Fitting a small helical binder to ubiquitin-conjugating enzyme E2 C

How do you hold on to a surface that is partly oily and partly polar? This site on ubiquitin-conjugating enzyme E2 C presents leucine, methionine, valine and phenylalanine side chains, bordered by charged residues and loops with exposed backbone. A binder has to cover the nonpolar parts without burying polar groups that are left with no partner.

The target sequence: MASQNRDPAAASVAAARKGAEPSRGAARGPVGKRLQQELMTLVMSGDKGISAFPESDNLFKWVGTIHGAAGTVYEDLRYKLSLEFPSGYPYNAPTVKFLTPCYHPNVDTQGNICLDILKNKWSALYDVRTILLSIQSLLGEPNTDSPLNTHAAELWKNPTAFKKYLQETYSKQVSSQDP

The starting binder, 67 residues long: QDESREEEREAILEFLQELQERLDRALERRRKNPPEGEEGREYMENLEELREELDEQIEKFKRRREQ

Here is the predicted structure of the unmutated complex.
Amino acid sequence: MASQNRDPAAASVAAARKGAEPSRGAARGPVGKRLQQELMTLVMSGDKGISAFPESDNLFKWVGTIHGAAGTVYEDLRYKLSLEFPSGYPYNAPTVKFLTPCYHPNVDTQGNICLDILKNKWSALYDVRTILLSIQSLLGEPNTDSPLNTHAAELWKNPTAFKKYLQETYSKQVSSQDP
Amino acid sequence: QDESREEEREAILEFLQELQERLDRALERRRKNPPEGEEGREYMENLEELREELDEQIEKFKRRREQ
């Protein structure tokens, strides 16, 4: 038995019995320390077009930002996402949803994302950086075989039409329609 | 309770400030020895943008405590 490691993410595995966390003061506990390390990794890697930060009073809920990659129809568009980390993190996947409406074959009108690493292919070795890079990649490379948005999946076959519709809907949804 | 929320906010703020210090040191080192090429310029631009965003987050934390 390795007693040297009171470092705590491993201890949290046993707490997968729902509602049990090994420490109070969640930001200083084992999952909080892991999330702090994940934020450090994300920032210091300097990846283009992704960032995320915790909300001011909840280290277990972050707001992420993804810019569409150059050369894709999402180029120059920006999306905010919520990331919610469950008590069983990192052994349970976080819940990740678009906050900015996103027209995409694998995103529904509620902002839910169909991406296998957020579901049945989640791994405790993944982190926030991996999640954001994967979603950014998904924007430019949708899975059109089993879409959440069939309209978007069909329109994807015509990139010029897709981009025009995307930009029109983004403009309406992001820039409020008043004067 | 209010004390528990305050402790969580302080822990998060302390961490963001530590991150700010580390990012500043990384930027300073790279300004002295800039990475070469277009990839290097892009990396520096991304770090500068993240530094600005981090400043905004830290200011948001401070403003919420003053409310």

The binder lays two helices on the site. At the start, Phe15 and Leu19 of its first helix rest on the target's Leu39 and Met40, while its second helix runs past the target's Ser51 and Phe53. Each step makes one or more substitutions in the best binder so far, called the baseline. Every structure and every effect on binding described here comes from computation, not experiment.

1. Is the binder predicted to attach better after changing phenylalanine 15 to histidine? Result: No, far less well, so the baseline stays. Phe15 lies against the target's Gln36, Leu39 and Met40, whereas the histidine variant has no reliable modelled position on the target. A polar imidazole ring is probably a poor match for this largely oily patch.

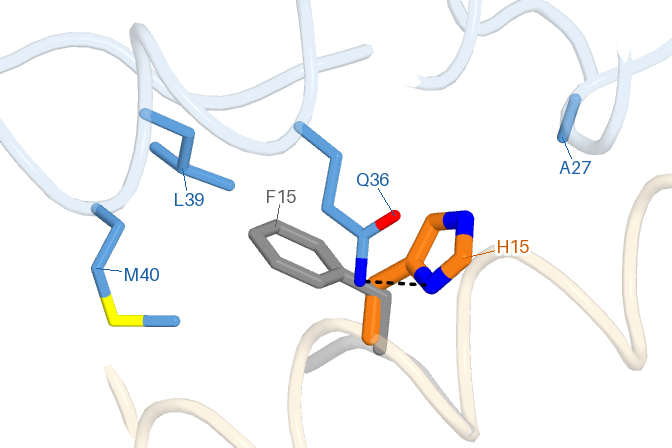
Phenylalanine 15 to histidine near the target's Gln36, Leu39 and Met40, with the old side chain gray, the new one orange and target residues blue. Here and below, any dashes link polar atoms that lie close in one sampled model; some don't hold up in repeat predictions, and the text doesn't count them.

2. If built with tyrosine 43 to asparagine, would the binder be expected to beat the baseline? Result: Most likely, yes, and it becomes the baseline. Tyr43, in the second helix, hydrogen-bonds to the backbone of the target's Met44 and touches Gly46. Asn43 bonds to the backbone of the target's Ser45 instead, and the binder's Leu47 newly meets the target's Met44 and Gly46. Removing the bulky ring may let the helix settle more snugly.

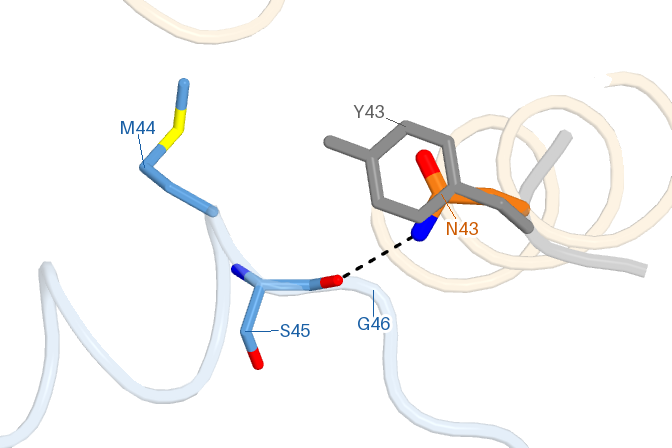
Tyrosine 43 to asparagine, beside the target's Met44, Ser45 and Gly46.

3. Which way does predicted binding move with lysine 62 to tyrosine? Result: Upward, and the substitution is kept. Neither side chain at this second-helix position makes lasting contact with the target, so the contacts do not explain the gain.

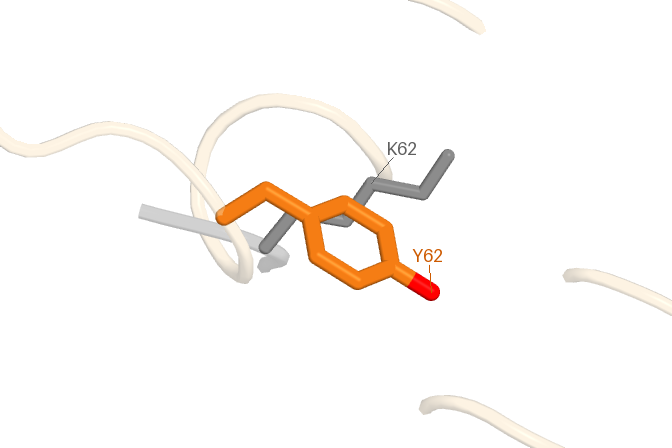
Lysine 62 to tyrosine, with no target residue close enough to draw.

4. Does the modelled grip improve with phenylalanine 15 to tryptophan and leucine 50 to methionine? Result: Yes, and both are carried forward. Trp15 keeps the target's Gln36 and trades Leu39 and Met40 for Gly32, Leu35 and Leu59. Met50 retains the target's Val43 and Ser51 and also reaches Phe53. The binder's Leu16 joins it there, though some contacts with the target's Ala27 and Arg28 disappear. Broader nonpolar coverage is a plausible cause, but neither substitution can be credited alone.

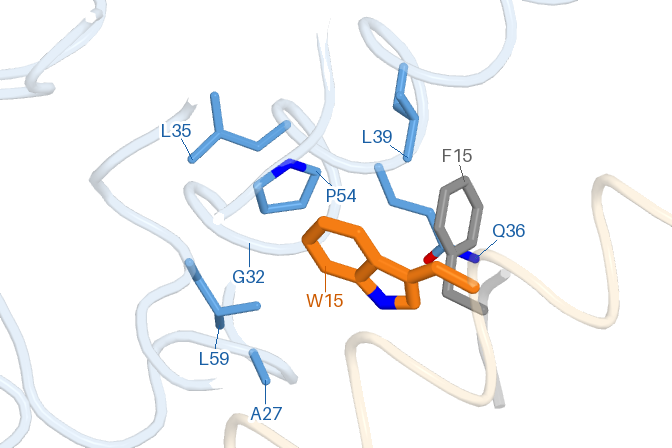
Phenylalanine 15 to tryptophan, among the target's Gly32, Leu35, Gln36, Leu39 and Leu59.

5. Would a variant with tryptophan 15 to leucine and arginine 22 to lysine be expected to outbind the baseline? Result: Probably not; they would be even, and the baseline stands. Leu15 touches only the target's Gln36 and Leu39, while Lys22 lies on the target's Met40 and Met44 just as arginine does. A smaller nonpolar side chain seems adequate at position 15, at least in this pairing.

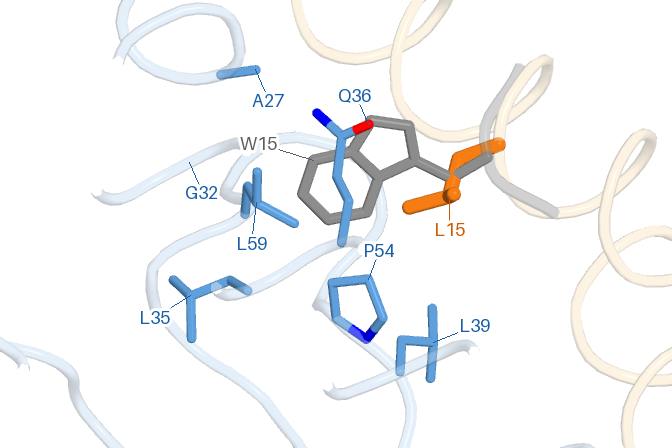
Tryptophan 15 to leucine, near the target's Leu35, Gln36, Leu39 and Leu59.

6. Where does computed binding go with glutamate 7 to tyrosine, alanine 11 to glutamine, tryptophan 15 to histidine and methionine 50 to tryptophan? Result: Sharply downward, and all are discarded. In the baseline, Glu7 and Ala11 have little or no contact with the target, while Trp15 and Met50 are well engaged. The variant has no trustworthy bound arrangement. His15 is a suspect, given step 1, but a bulky Trp50 or the other changes could also contribute.

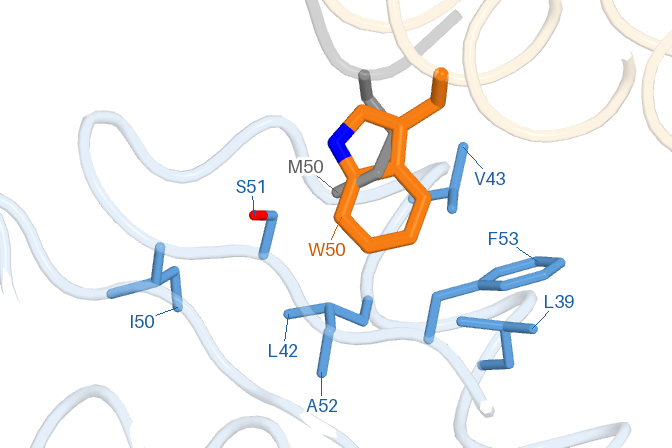
Methionine 50 to tryptophan, near the target's Val43, Ser51 and Phe53.

7. Is attachment predicted to be better after arginine 22 to lysine alone? Result: No, about as before, so arginine stays. Lys22 keeps the target's Met40 but loses Met44. Both side chains have a long hydrocarbon stem beneath a charged tip, which may make them interchangeable beside methionine.

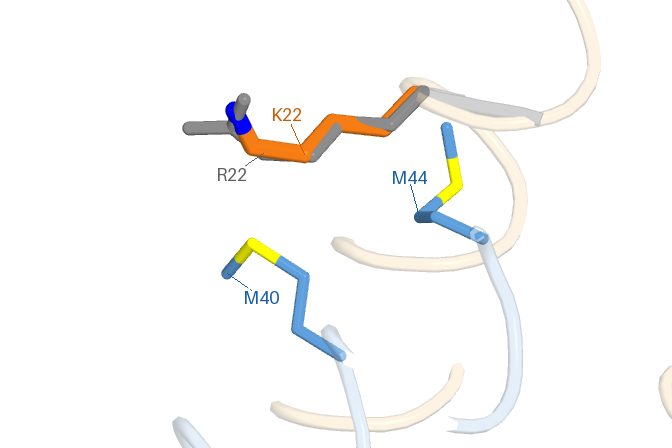
Arginine 22 to lysine, beside the target's Met40 and Met44.

8. With tryptophan 15 to tyrosine and methionine 50 to isoleucine, should we expect tighter binding than the baseline's? Result: Probably not; they would be level, and neither is kept. Tyr15 holds on to the target's Gln36 and Leu59 and hydrogen-bonds to the backbone of Ala27. Ile50 keeps the target's Val43 and swaps Ser51 and Phe53 for Gly46. Tyrosine seems to offer enough nonpolar surface while finding a partner for its hydroxyl, though gains and losses could be cancelling.

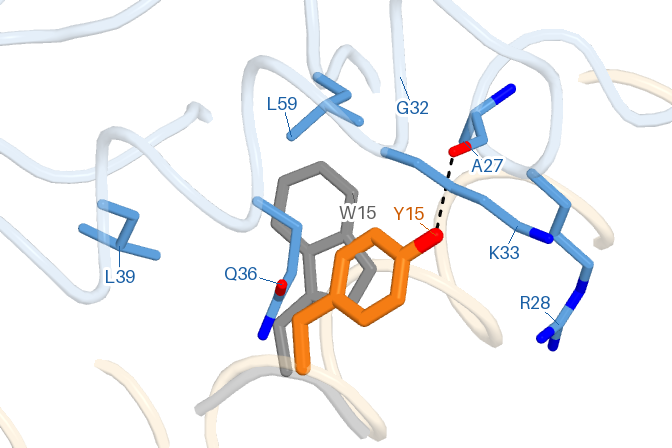
Tryptophan 15 to tyrosine, near the target's Ala27, Gln36 and Leu59.

9. Which direction does predicted binding take with glutamine 1 to serine, alanine 11 to valine, alanine 26 to lysine and arginine 64 to leucine? Result: Upward, and all four enter the baseline. Position 1 remains off the interface. Val11 rests on the target's Ala27 and Arg28, where alanine only grazes Ala27. Lys26 turns a glancing contact with the target's Met44 into packing and a backbone hydrogen bond. Leu64 gives up arginine's hydrogen bond to the target's Ser56 and salt bridge to Asp57, but new salt bridges join binder Arg9 to target Asp57 and binder Glu14 to target Arg28. A better fit along the first helix may be responsible, though no substitution is isolated.

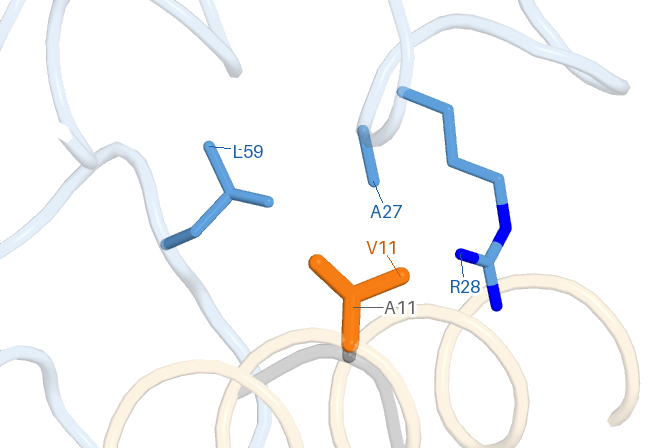
Alanine 11 to valine, near the target's Ala27, Arg28 and Leu59.

10. Does the binder attach better in the model after glutamate 8 to methionine and leucine 19 to isoleucine? Result: No, much as before, and the baseline holds. Glu8 touches the target's Leu59 and hydrogen-bonds to its backbone. Met8 loses that bond but spreads onto the target's Pro22, Ala27, Asp57 and Phe60, perhaps an even trade. Ile19 meets the same target residues as leucine: Leu39, Met40 and Val43.

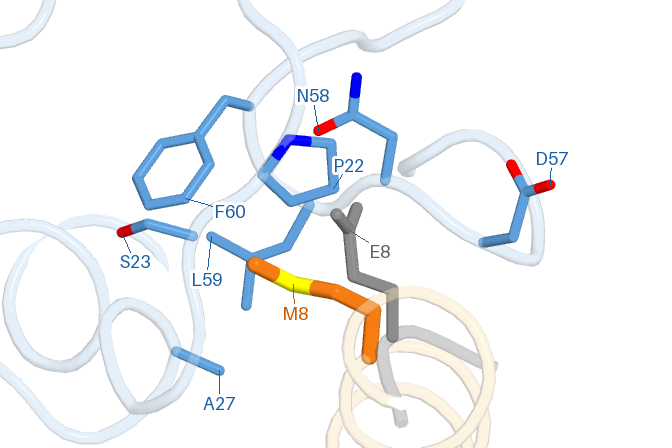
Glutamate 8 to methionine, among the target's Pro22, Ala27, Asp57, Leu59 and Phe60.

11. Would glutamate 8 to methionine, asparagine 43 to histidine, methionine 50 to glutamine and glutamine 57 to glutamate be expected to beat the baseline together? Result: Probably not; it would be a tie, so none is adopted. Met8 again exchanges a hydrogen bond for wider packing. His43 touches the target's Gly46 but lacks asparagine's backbone bonds to Ser45 and Gly46. Gln50 keeps the target's Val43 and bonds to the backbone of its Ile50, while the binder's Glu57 stays on the target's Phe53. Position 50 apparently accepts a polar group that finds a partner.

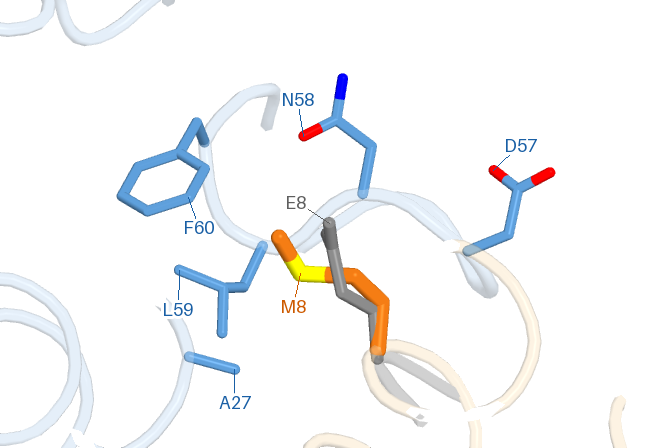
Glutamate 8 to methionine, near the target's Ala27, Asp57, Leu59 and Phe60.

12. How does computed binding shift with asparagine 43 to valine and phenylalanine 61 to tyrosine? Result: It stays flat, and the baseline is unchanged. Val43 loses the backbone bonds and only brushes the target's Gly46. Tyr61 keeps phenylalanine's contact with the target's Ser56 and adds hydrogen bonds to the backbone of Glu55 and Ser56. The changes may offset each other, or these bonds may be worth little in competition with water.

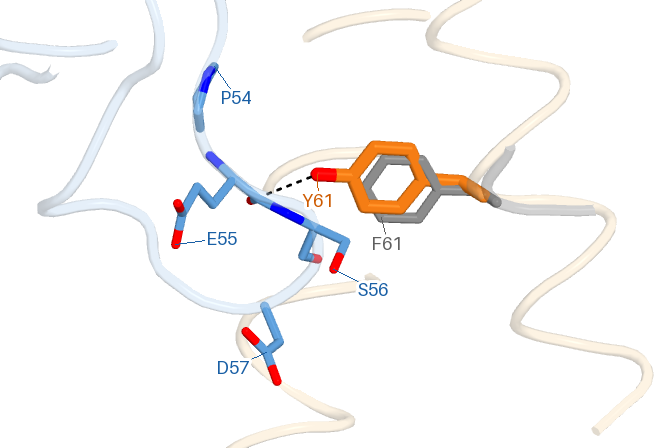
Phenylalanine 61 to tyrosine, beside the target's Glu55 and Ser56.

13. Is the predicted hold stronger after isoleucine 12 to asparagine, arginine 22 to isoleucine, lysine 26 to isoleucine and glutamate 42 to histidine? Result: No, it is far weaker, and the set is dropped. Ile12 covers the target's Pro54, Asp57 and Leu59, while Asn12 keeps only Leu59. Ile22 loses the target's Met44, Ile26 touches it without lysine's hydrogen bond, and His42 forfeits the salt bridge to the target's Lys48. Placing a polar amide against nonpolar residues may be costly, but the blame cannot be divided.

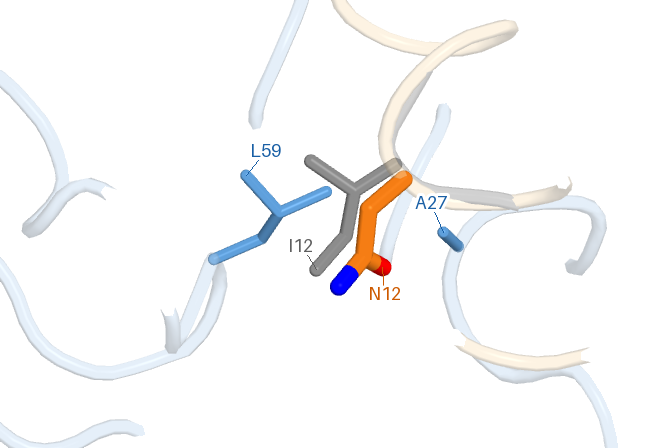
Isoleucine 12 to asparagine near the target's Ala27 and Leu59, with the old binder laid onto the new pose.

14. Would glutamate 8 to methionine on its own be expected to outdo the baseline? Result: Probably not; the two would be even, so glutamate remains. Met8 contacts the target's Ala27, Asp57, Leu59 and Phe60 but makes no backbone bond to Leu59. Tested alone, the extra packing appears only to replace what the polar contact provides.

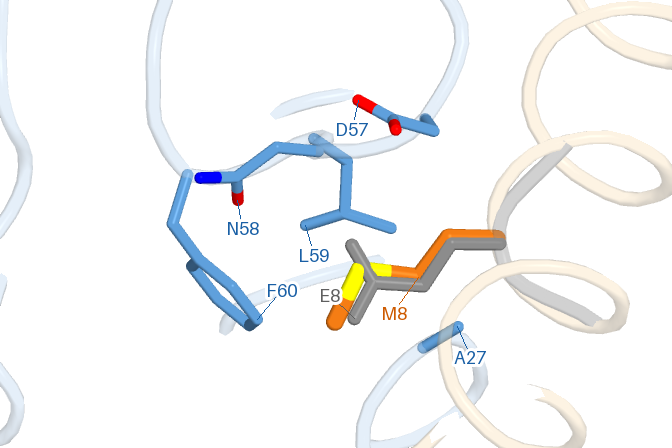
Glutamate 8 to methionine, beside the target's Ala27, Asp57, Leu59 and Phe60.

15. Which way does modelled binding go with serine 4 to glutamate? Result: Nowhere, and serine is retained. Neither residue engages the target consistently from the start of the first helix, so the added charge presumably faces water.

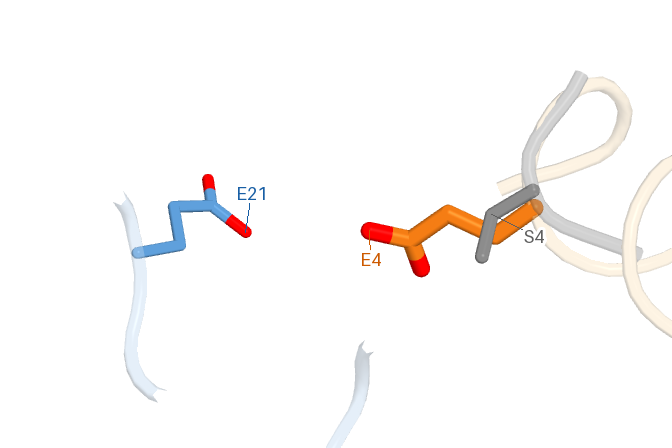
Serine 4 to glutamate, with the target's Glu21.

16. Is the binder predicted to hold on better with glutamate 42 to aspartate and phenylalanine 61 to leucine? Result: No, about the same, and the baseline stays. The shorter Asp42 loses the salt bridge to the target's Lys48, while Leu61 still rests on the target's Ser56. The binder's Arg9 also loses its bridge to the target's Asp57, suggesting that neither charge pair is essential.

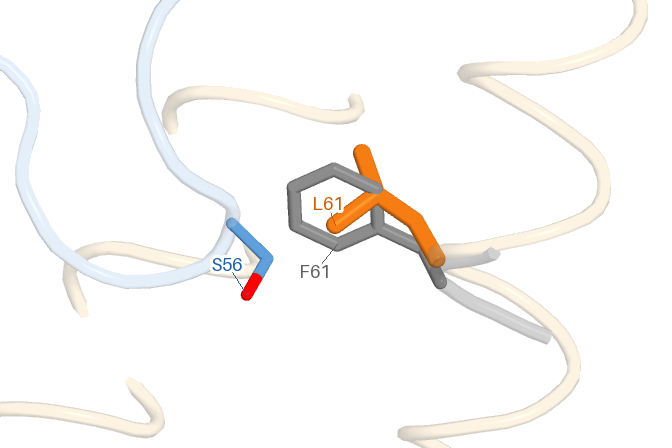
Phenylalanine 61 to leucine, beside the target's Ser56.

17. If built with asparagine 43 to leucine, would the binder be expected to pull ahead? Result: Probably not; it would draw level, so asparagine stays. Leu43 touches the target's Gly46 without bonding to the backbone there or at Ser45, and the binder's Leu47 loses the target's Met44. The gain in step 2 therefore probably owes more to removing tyrosine than to asparagine's hydrogen bonds.

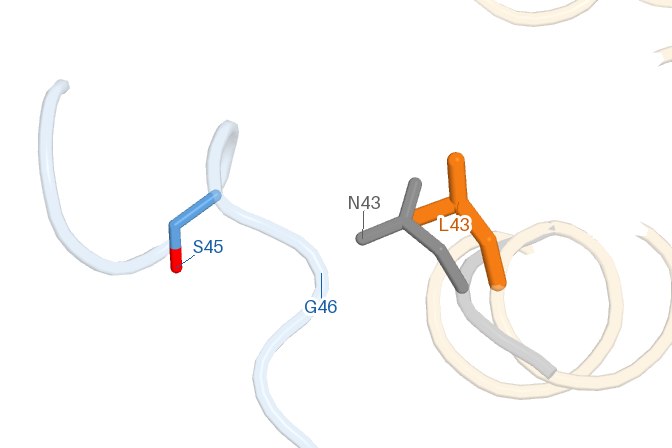
Asparagine 43 to leucine, beside the target's Ser45 and Gly46.

The best design overall is the baseline from step 9, carrying Ser1, Val11, Trp15, Lys26, Asn43, Met50, Tyr62 and Leu64. Its interface is modelled with confidence, and it is predicted to bind far better than the starting design.

Its sequence: SDESREEEREVILEWLQELQERLDRKLERRRKNPPEGEEGRENMENLEEMREELDEQIEKFYRLREQ

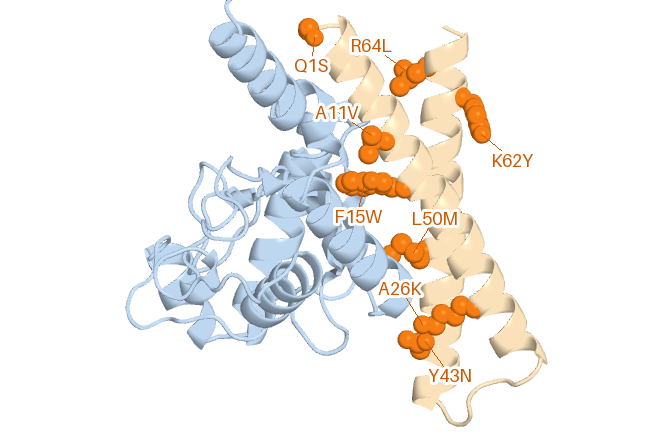
The whole final complex, with the target pale blue, the binder pale orange and side chains that differ from the start as orange spheres.

So what does this target want? The predictions favor a largely nonpolar stripe along the binder's first helix: Val11 against the target's Ala27 and Arg28, Ile12 and Trp15 around its Leu59, and Leu19 on its Leu39, Met40 and Val43. Position 15 does well with tryptophan and appears to accept leucine or tyrosine. Long, positively charged side chains at binder positions 22 and 26 suit the target's Met40 and Met44.

On the second helix, the predictions favor a medium-sized residue at position 50 against the target's Val43, and something smaller than tyrosine at position 43, either polar or nonpolar. Tyr62 helps for reasons the contacts do not reveal. Binder positions 4, 8 and 61 allow some latitude, and extra contacts at the rim bring no clear predicted benefit.

The clearest thing to avoid is histidine at position 15. Tryptophan at 50 deserves caution, as does putting asparagine at 12 while removing the charges at 22, 26 and 42, although those predicted losses come only from combined substitutions.